The target was a helix-turn-helix type 11 domain-containing protein from Bacteroidaceae.

Target sequence: MTSLSAINYIERINRMYRLIRMENTGSLNELAARLRVSERTVSNYLEELRLMGAEISFSRTRNTYFFGNRFVLYATFEARIDADVLDDSTGHDVCNYNKSLKNI

Starting minibinder: QRRSLYLELTFPYNGNEIIFRIRRDGRIAVRYKKGEHGEPDKRLLKKLEREAEELAELFKALQ

The predicted pose of the binder on its target:
Amino acid sequence: MTSLSAINYIERINRMYRLIRMENTGSLNELAARLRVSERTVSNYLEELRLMGAEISFSRTRNTYFFGNRFVLYATFEARIDADVLDDSTGHDVCNYNKSLKNI
Amino acid sequence: QRRSLYLELTFPYNGNEIIFRIRRDGRIAVRYKKGEHGEPDKRLLKKLEREAEELAELFKALQ
Repeated sequence: MTSLSAINYIERINRMYRLIRMENTGSLNELAARLRVSERTVSNYLEELRLMGAEISFSRTRNTYFFGNRFVLYATFEARIDADVLDDSTGHDVCNYNKSLKNI
Repeated sequence: QRRSLYLELTFPYNGNEIIFRIRRDGRIAVRYKKGEHGEPDKRLLKKLEREAEELAELFKALQ
């Protein structure tokens, strides 16, 4: 089953980032409703943001998640045209240093 | 055009970036800096690789 989940993921995680940054998320279930995903998905997103370097806590008094550190999310998707190959290695083809290249 | 459209996904990681390049044939290249203590968490990499793989299947299917 093919999915556009990577694009949706980027869109949703950026939106969640902005809500947390604005300290305007609500509780877990309210945030899930805003993002139109399950609570489990929101919990996964929170953990993924933490793995990206965010410190995230929940304030029961203010009913919101918030960042405990200076975290900036820069998660993007671009379509690009390249006249050559794997040129954007830094002259150093580290693009393969863990490759999980898959034949599809 | 010999070299053509590819997709690029970029994600933050501890002040650095993880970059996926997805080619039209479905191949994925992953790149990130290896600092002394700056490797991405394997759970994060696995999640992001899965997202990239799903996009690659879609991209390949659009040929």

Every structure and binding effect here was computed, and none was measured.

I checked E51H/L58F in silico, and it looked like a binder upgrade. On the binder's helix, His51 kept Glu51's hydrogen bond to target Ser5 and its packing against Ala6 and Tyr9, trading a bond to the Ala6 backbone for packing on Ser5. Phe58 lay against target Leu4, as leucine had. The rings may have covered this patch better, though their contributions weren't separated. This mutant became the parent sequence.

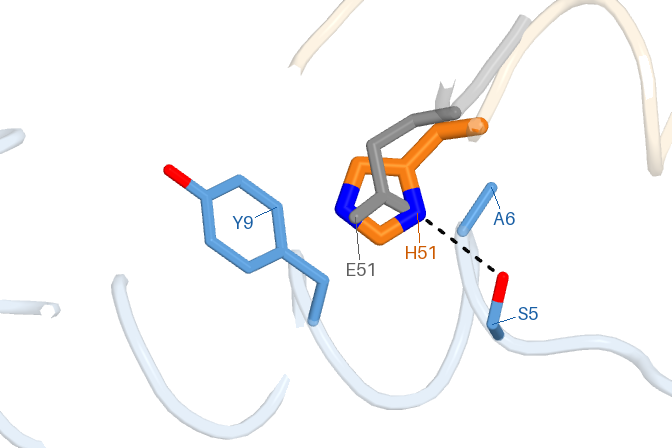
E51H beside target Ser5, Ala6 and Tyr9, with the old side chain gray, the new one orange and target residues blue. Dashes in these pictures mark polar contacts in a single prediction; the text goes by what most predictions agree on, which may be fewer bonds.

A quick pass on E54Y predicted that it hurt binding. Glu54 on the binder's helix had hydrogen-bonded to target Ser5, whereas tyrosine only grazed Ser3 and Ser5. New contacts elsewhere apparently didn't make up for that bond.

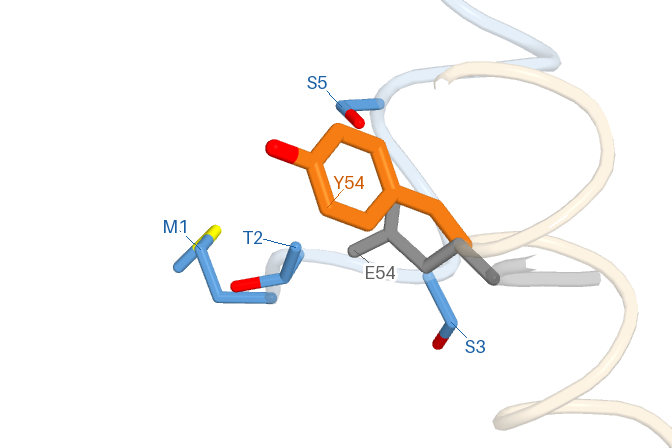
E54Y near target Met1, Thr2, Ser3 and Ser5.

With F58I, the binder was predicted to hold the target less avidly. Isoleucine met target Ser3 instead of Leu4, and binder His51 lost its packing on target Ala6. The shorter, branched side chain probably couldn't reach Leu4 as leucine and phenylalanine had.

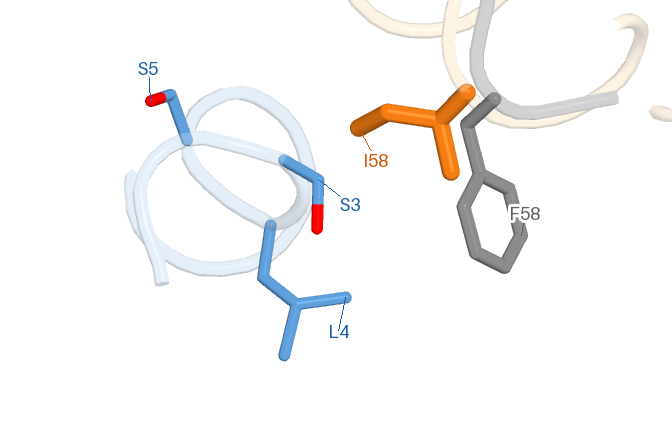
F58I with target Ser3, Leu4 and Ser5.

For R21E, the computed binding verdict was neutral. Arg21, on the binder's second strand, had no lasting target contact, and glutamate merely brushed target Leu86, so the charge reversal had little to act on. The parent sequence stayed.

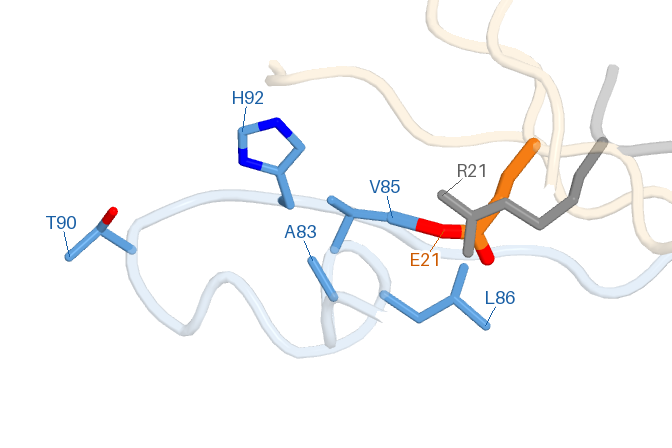
R21E with target Leu86 and nearby residues.

When L9I was assessed, the mutant was predicted to bind far less strongly than the parent sequence. Leu9 sat on the binder's first strand, which paired with a target strand, and packed against target Ala6 and Phe77. Isoleucine only skimmed target Ile10, Thr76 and Phe77, while binder Phe11 and His51 lost their packing on target Ile10 and Ala6, respectively. Since both side chains are similarly hydrophobic, shape was the likely problem: isoleucine branches closer to the backbone.

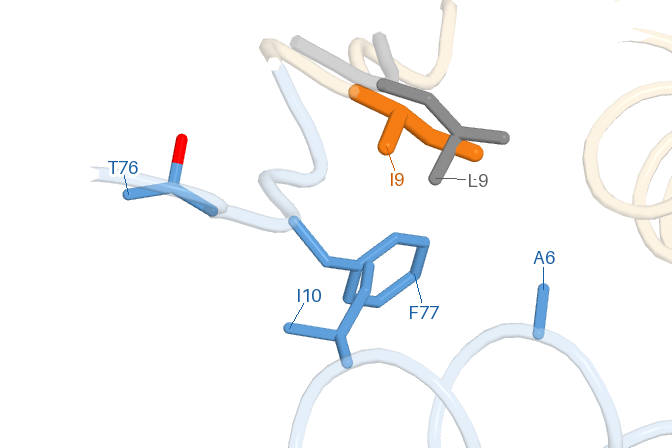
L9I among target Ala6, Ile10, Thr76 and Phe77.

K34Y/K47F was evaluated next and modelled as a far looser binder than the parent sequence. Binder loop residue Lys34 had hardly touched target Asn96, but Lys47 on the helix had formed a salt bridge with target Glu48, which phenylalanine cannot make. That loss was a plausible cause, but the mutant couldn't be placed reliably on the target, and neither substitution was tested alone.

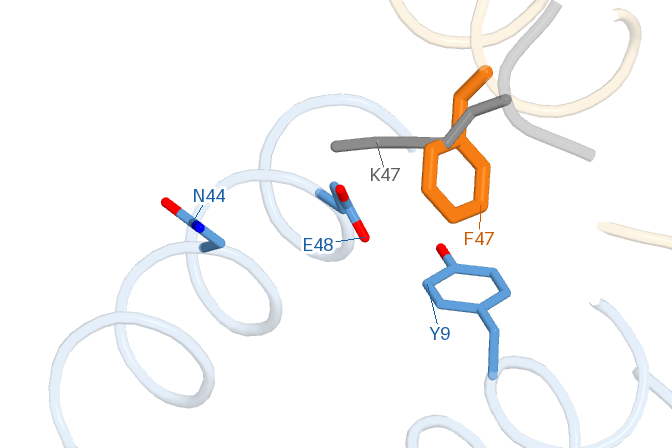
K47F with target Tyr9, Asn44 and Glu48.

Checked in silico, P12I/V30R looked like an upgrade. First-strand Pro12 had rested on target Met52 and Leu73; Ile12 packed on target Tyr74 and made a backbone hydrogen bond with it. Proline lacks an amide hydrogen, so replacing it plausibly extended the strand pairing. The binder shifted, bringing its Tyr13 onto target Met52 and Phe71 and breaking its Asn14 backbone bond to Met52. On the third strand, Val30 had made only glancing contacts and Arg30 made no steady ones, though it can't be ruled out as a contributor. Both substitutions were carried forward.

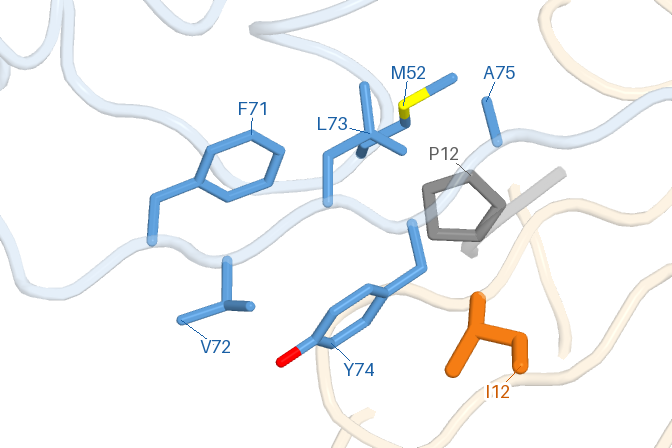
P12I alongside target Met52 and Phe71 through Ala75.

On a quick computational pass, E39P/R43E seemed binding-neutral and wasn't kept. Binder loop position 39 had no stable target contact either way. On the helix, Glu43 still leaned on target Leu51 in a shifted pose but lost arginine's salt bridge to target Glu47, suggesting that this bridge was dispensable.

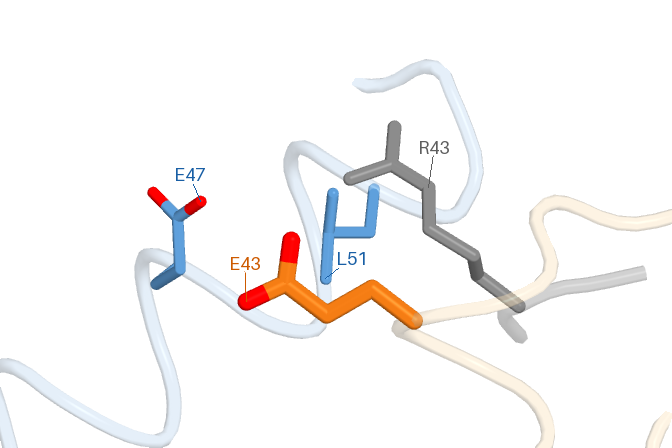
R43E beside target Glu47 and Leu51.

With E8Q, the binder was expected to bind more avidly. First-strand Glu8 had formed a salt bridge with target Arg80 but also sat close to the negatively charged target Glu78. Glutamine preserved the backbone bond to Glu78 and hydrogen-bonded to Arg80. Relieving the repulsion was presumably worth more than the salt bridge, and Gln8 joined the parent sequence.

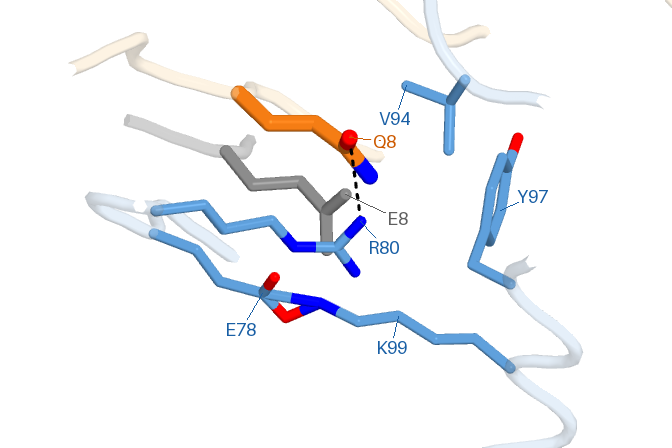
E8Q with target Glu78, Arg80 and nearby residues.

Looking at R3G/K47R, the predicted verdict was neutral. Glycine gave up binder loop residue Arg3's packing on target Ile81, which binder Leu5 picked up. Arg47 kept the salt bridge to target Glu48 and also touched Glu47, consistent with either positive side chain serving there. Neither substitution was retained.

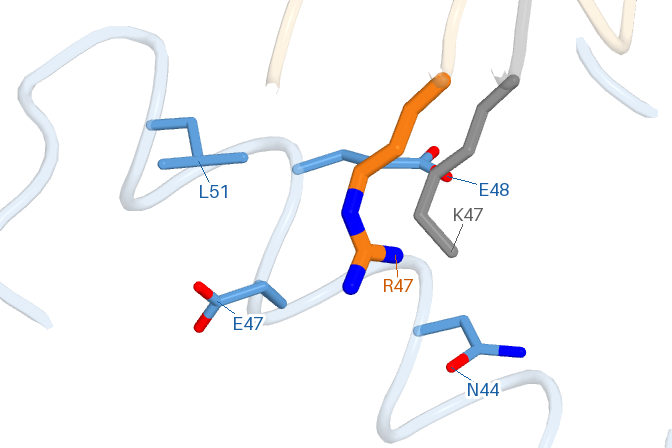
K47R near target Asn44, Glu47, Glu48 and Leu51.

Assessed for target binding, L7K was computed to bind less strongly than the parent sequence. Lysine still lay against target Phe77 and Ala79 from the first strand, but the pose moved and binder Lys47 lost its salt bridge to target Glu48. Lysine's hydrocarbon stem can imitate leucine, yet its charge probably suited this nonpolar patch poorly.

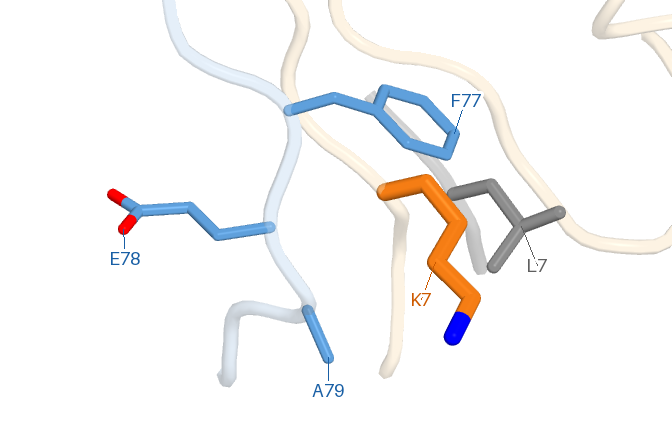
L7K next to target Phe77, Glu78 and Ala79.

On evaluation, I12D gave a looser predicted binder than the parent sequence. Aspartate kept both the backbone bond and the packing with target Tyr74, and neighboring binder residues even gained contacts, so the contacts didn't explain the result. One possibility is the cost of stripping water from a carboxylate beside an aromatic ring.

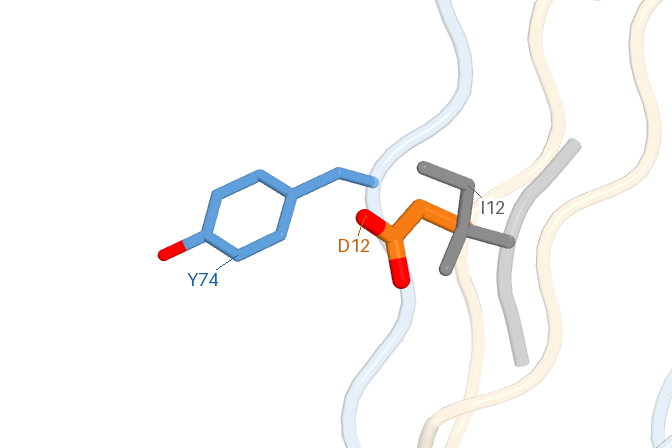
I12D beside target Tyr74.

I checked Y13F in silico, and it looked like an upgrade. This first-strand ring stayed on target Met52 and Phe71 and now reached Leu73 too. Elsewhere, binder Tyr32 gained packing on target Tyr97, while binder Arg43 eased off target Leu51. Losing the hydroxyl likely let the ring settle into its hydrophobic surroundings. The mutant became the parent sequence.

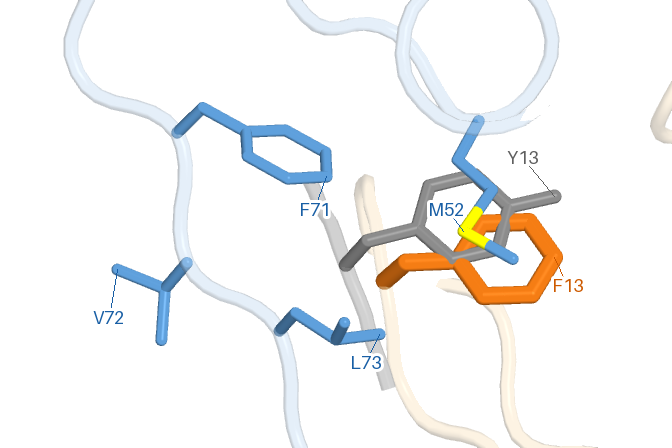
Y13F among target Met52, Phe71, Val72 and Leu73.

A quick pass on Y32I predicted no real change in binding. Isoleucine on the binder's third strand lost tyrosine's contact with target Tyr97, which suggested that this contact wasn't the main benefit of Y13F. Tyr32 stayed.

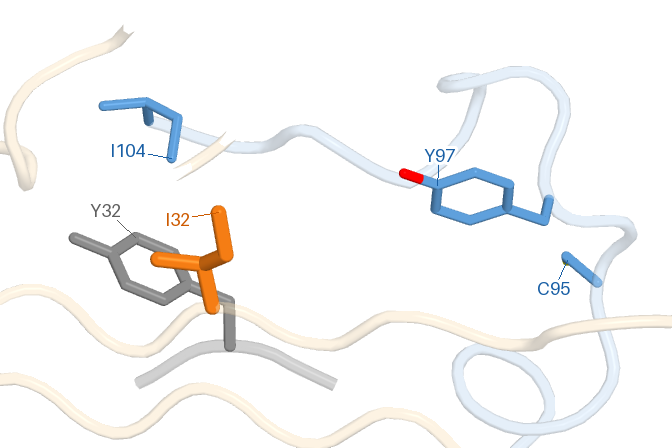
Y32I with target Cys95, Tyr97 and Ile104.

With A29E/L44I, the binder was predicted to bind much as before, and the pair wasn't adopted. Third-strand Ala29 had only grazed target Asn98, and glutamate found no steady partner. On the helix, Ile44 kept leucine's contacts with target Leu51 and Met52 and added Glu48. The pose shifted, however, and binder Phe11 came off target Tyr9, so gains and losses may have cancelled.

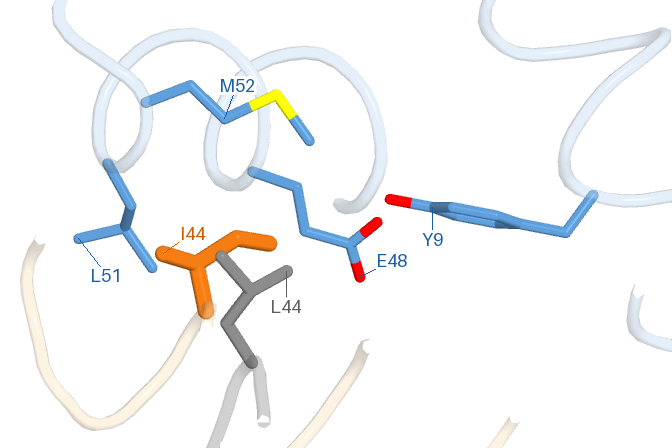
L44I near target Tyr9, Glu48, Leu51 and Met52.

For R2P/L44I, the modelled verdict was again neutral, leaving the parent sequence unchanged. Proline removed binder loop residue Arg2's faint contacts with target Asp82 and Ala83, while Ile44 again added target Glu48. In both pairings, position 44 seemed to tolerate the branching that position 9 had not.

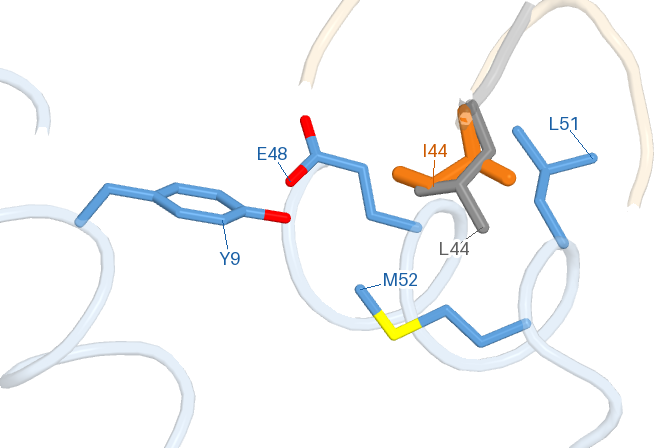
L44I with target Tyr9, Glu48, Leu51 and Met52, the old binder superimposed on the new pose.

When Y32I/R43E was assessed, it was predicted to bind about as strongly as the parent sequence, which stayed in place. Binder Tyr32 had packed on target Tyr97, and Arg43 had lightly touched target Glu47 and Leu51. Neither replacement held a contact in the shifted pose, further evidence that both positions were peripheral.

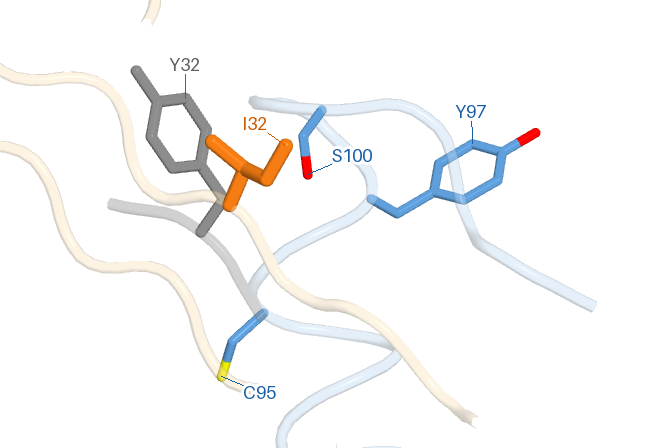
Y32I near target Cys95, Tyr97 and Ser100.

R3K/E36K was evaluated and modelled as about as tight a binder as the parent sequence. Lys3 kept arginine's packing on target Ile81 and added Ala83, while binder position 36 made no lasting contact with either charge. These loop substitutions appeared to matter little and weren't kept.

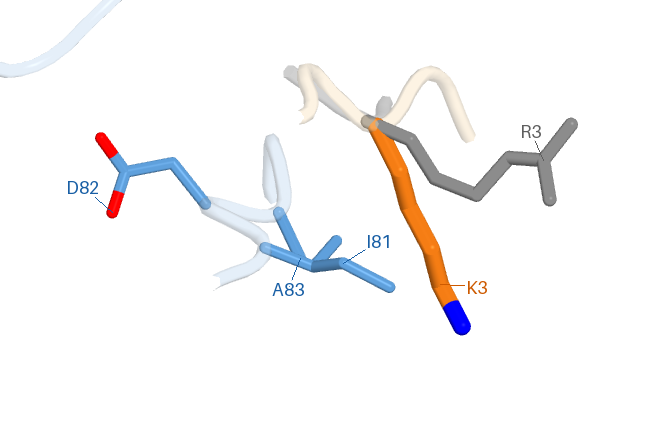
R3K with target Ile81, Asp82 and Ala83, the old binder superimposed on the new pose.

Checked in silico, F11T/F13A looked like a major downgrade. First-strand Phe11 had packed against target Tyr9, Ile10 and Ala75, whereas threonine only brushed Met52 and Leu73 through Ala75. Ala13 still met target Met52 and Phe71 but lost Leu73. The binder shifted, and its Leu9 came off target Phe77. Removing both rings probably stripped away much of the hydrophobic interface, though the cost of each couldn't be separated.

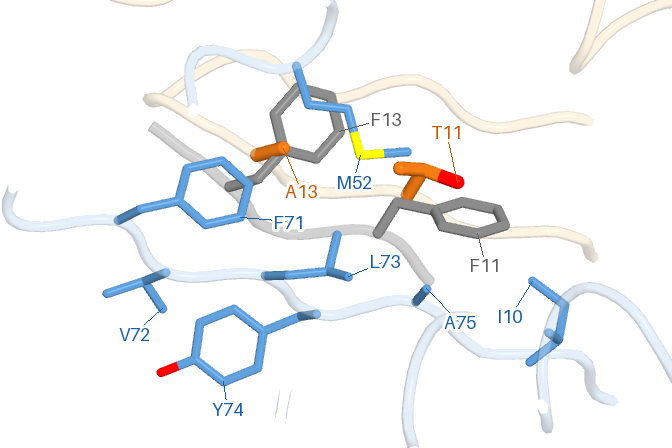
F11T/F13A with target Ile10, Met52 and Phe71 through Ala75.

The best design overall carried E8Q/P12I/Y13F/V30R/E51H/L58F and was predicted to bind far better than the starting minibinder, with a confidently modelled interface.

Final sequence: QRRSLYLQLTFIFNGNEIIFRIRRDGRIARRYKKGEHGEPDKRLLKKLERHAEELAEFFKALQ

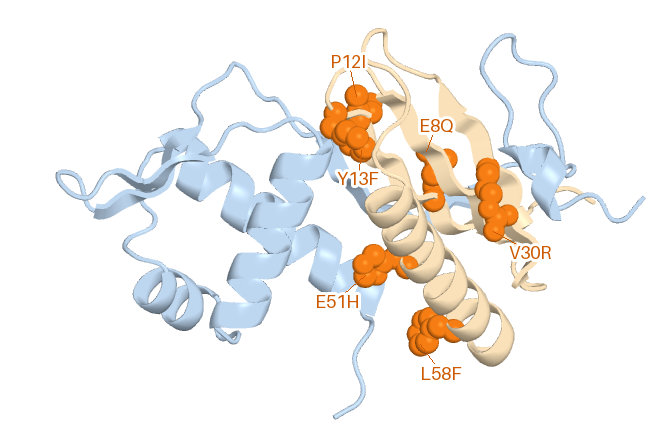
The final complex, with the target pale blue, the binder pale orange and side chains that differ from the start as orange spheres.

For this target, the predictions favored a binder strand paired backbone to backbone with target Tyr74 through Asp82 and carrying well-fitted hydrophobic side chains. On the binder, that meant leucines at 7 and 9 against target Phe77, phenylalanine at 11 against target Tyr9 and Ile10, isoleucine at 12 against target Tyr74, and phenylalanine at 13 against target Met52, Phe71 and Leu73. Neutral, polar Gln8 suited the spot beside the target's oppositely charged Glu78 and Arg80.

On the binder's helix, the predictions favored His51 together with Phe58 over target Leu4, Ala6 and Tyr9, Glu54 hydrogen-bonded to target Ser5, and probably a positive residue at 47 facing target Glu48. They argued against lysine at binder position 7, aspartate or probably proline at 12, isoleucine at 9 or 58, tyrosine at 54, and shrinking 11 and 13 together. The substitutions tried at binder positions 2, 3, 21, 29, 32, 36, 39, 43 and 44 made little predicted difference.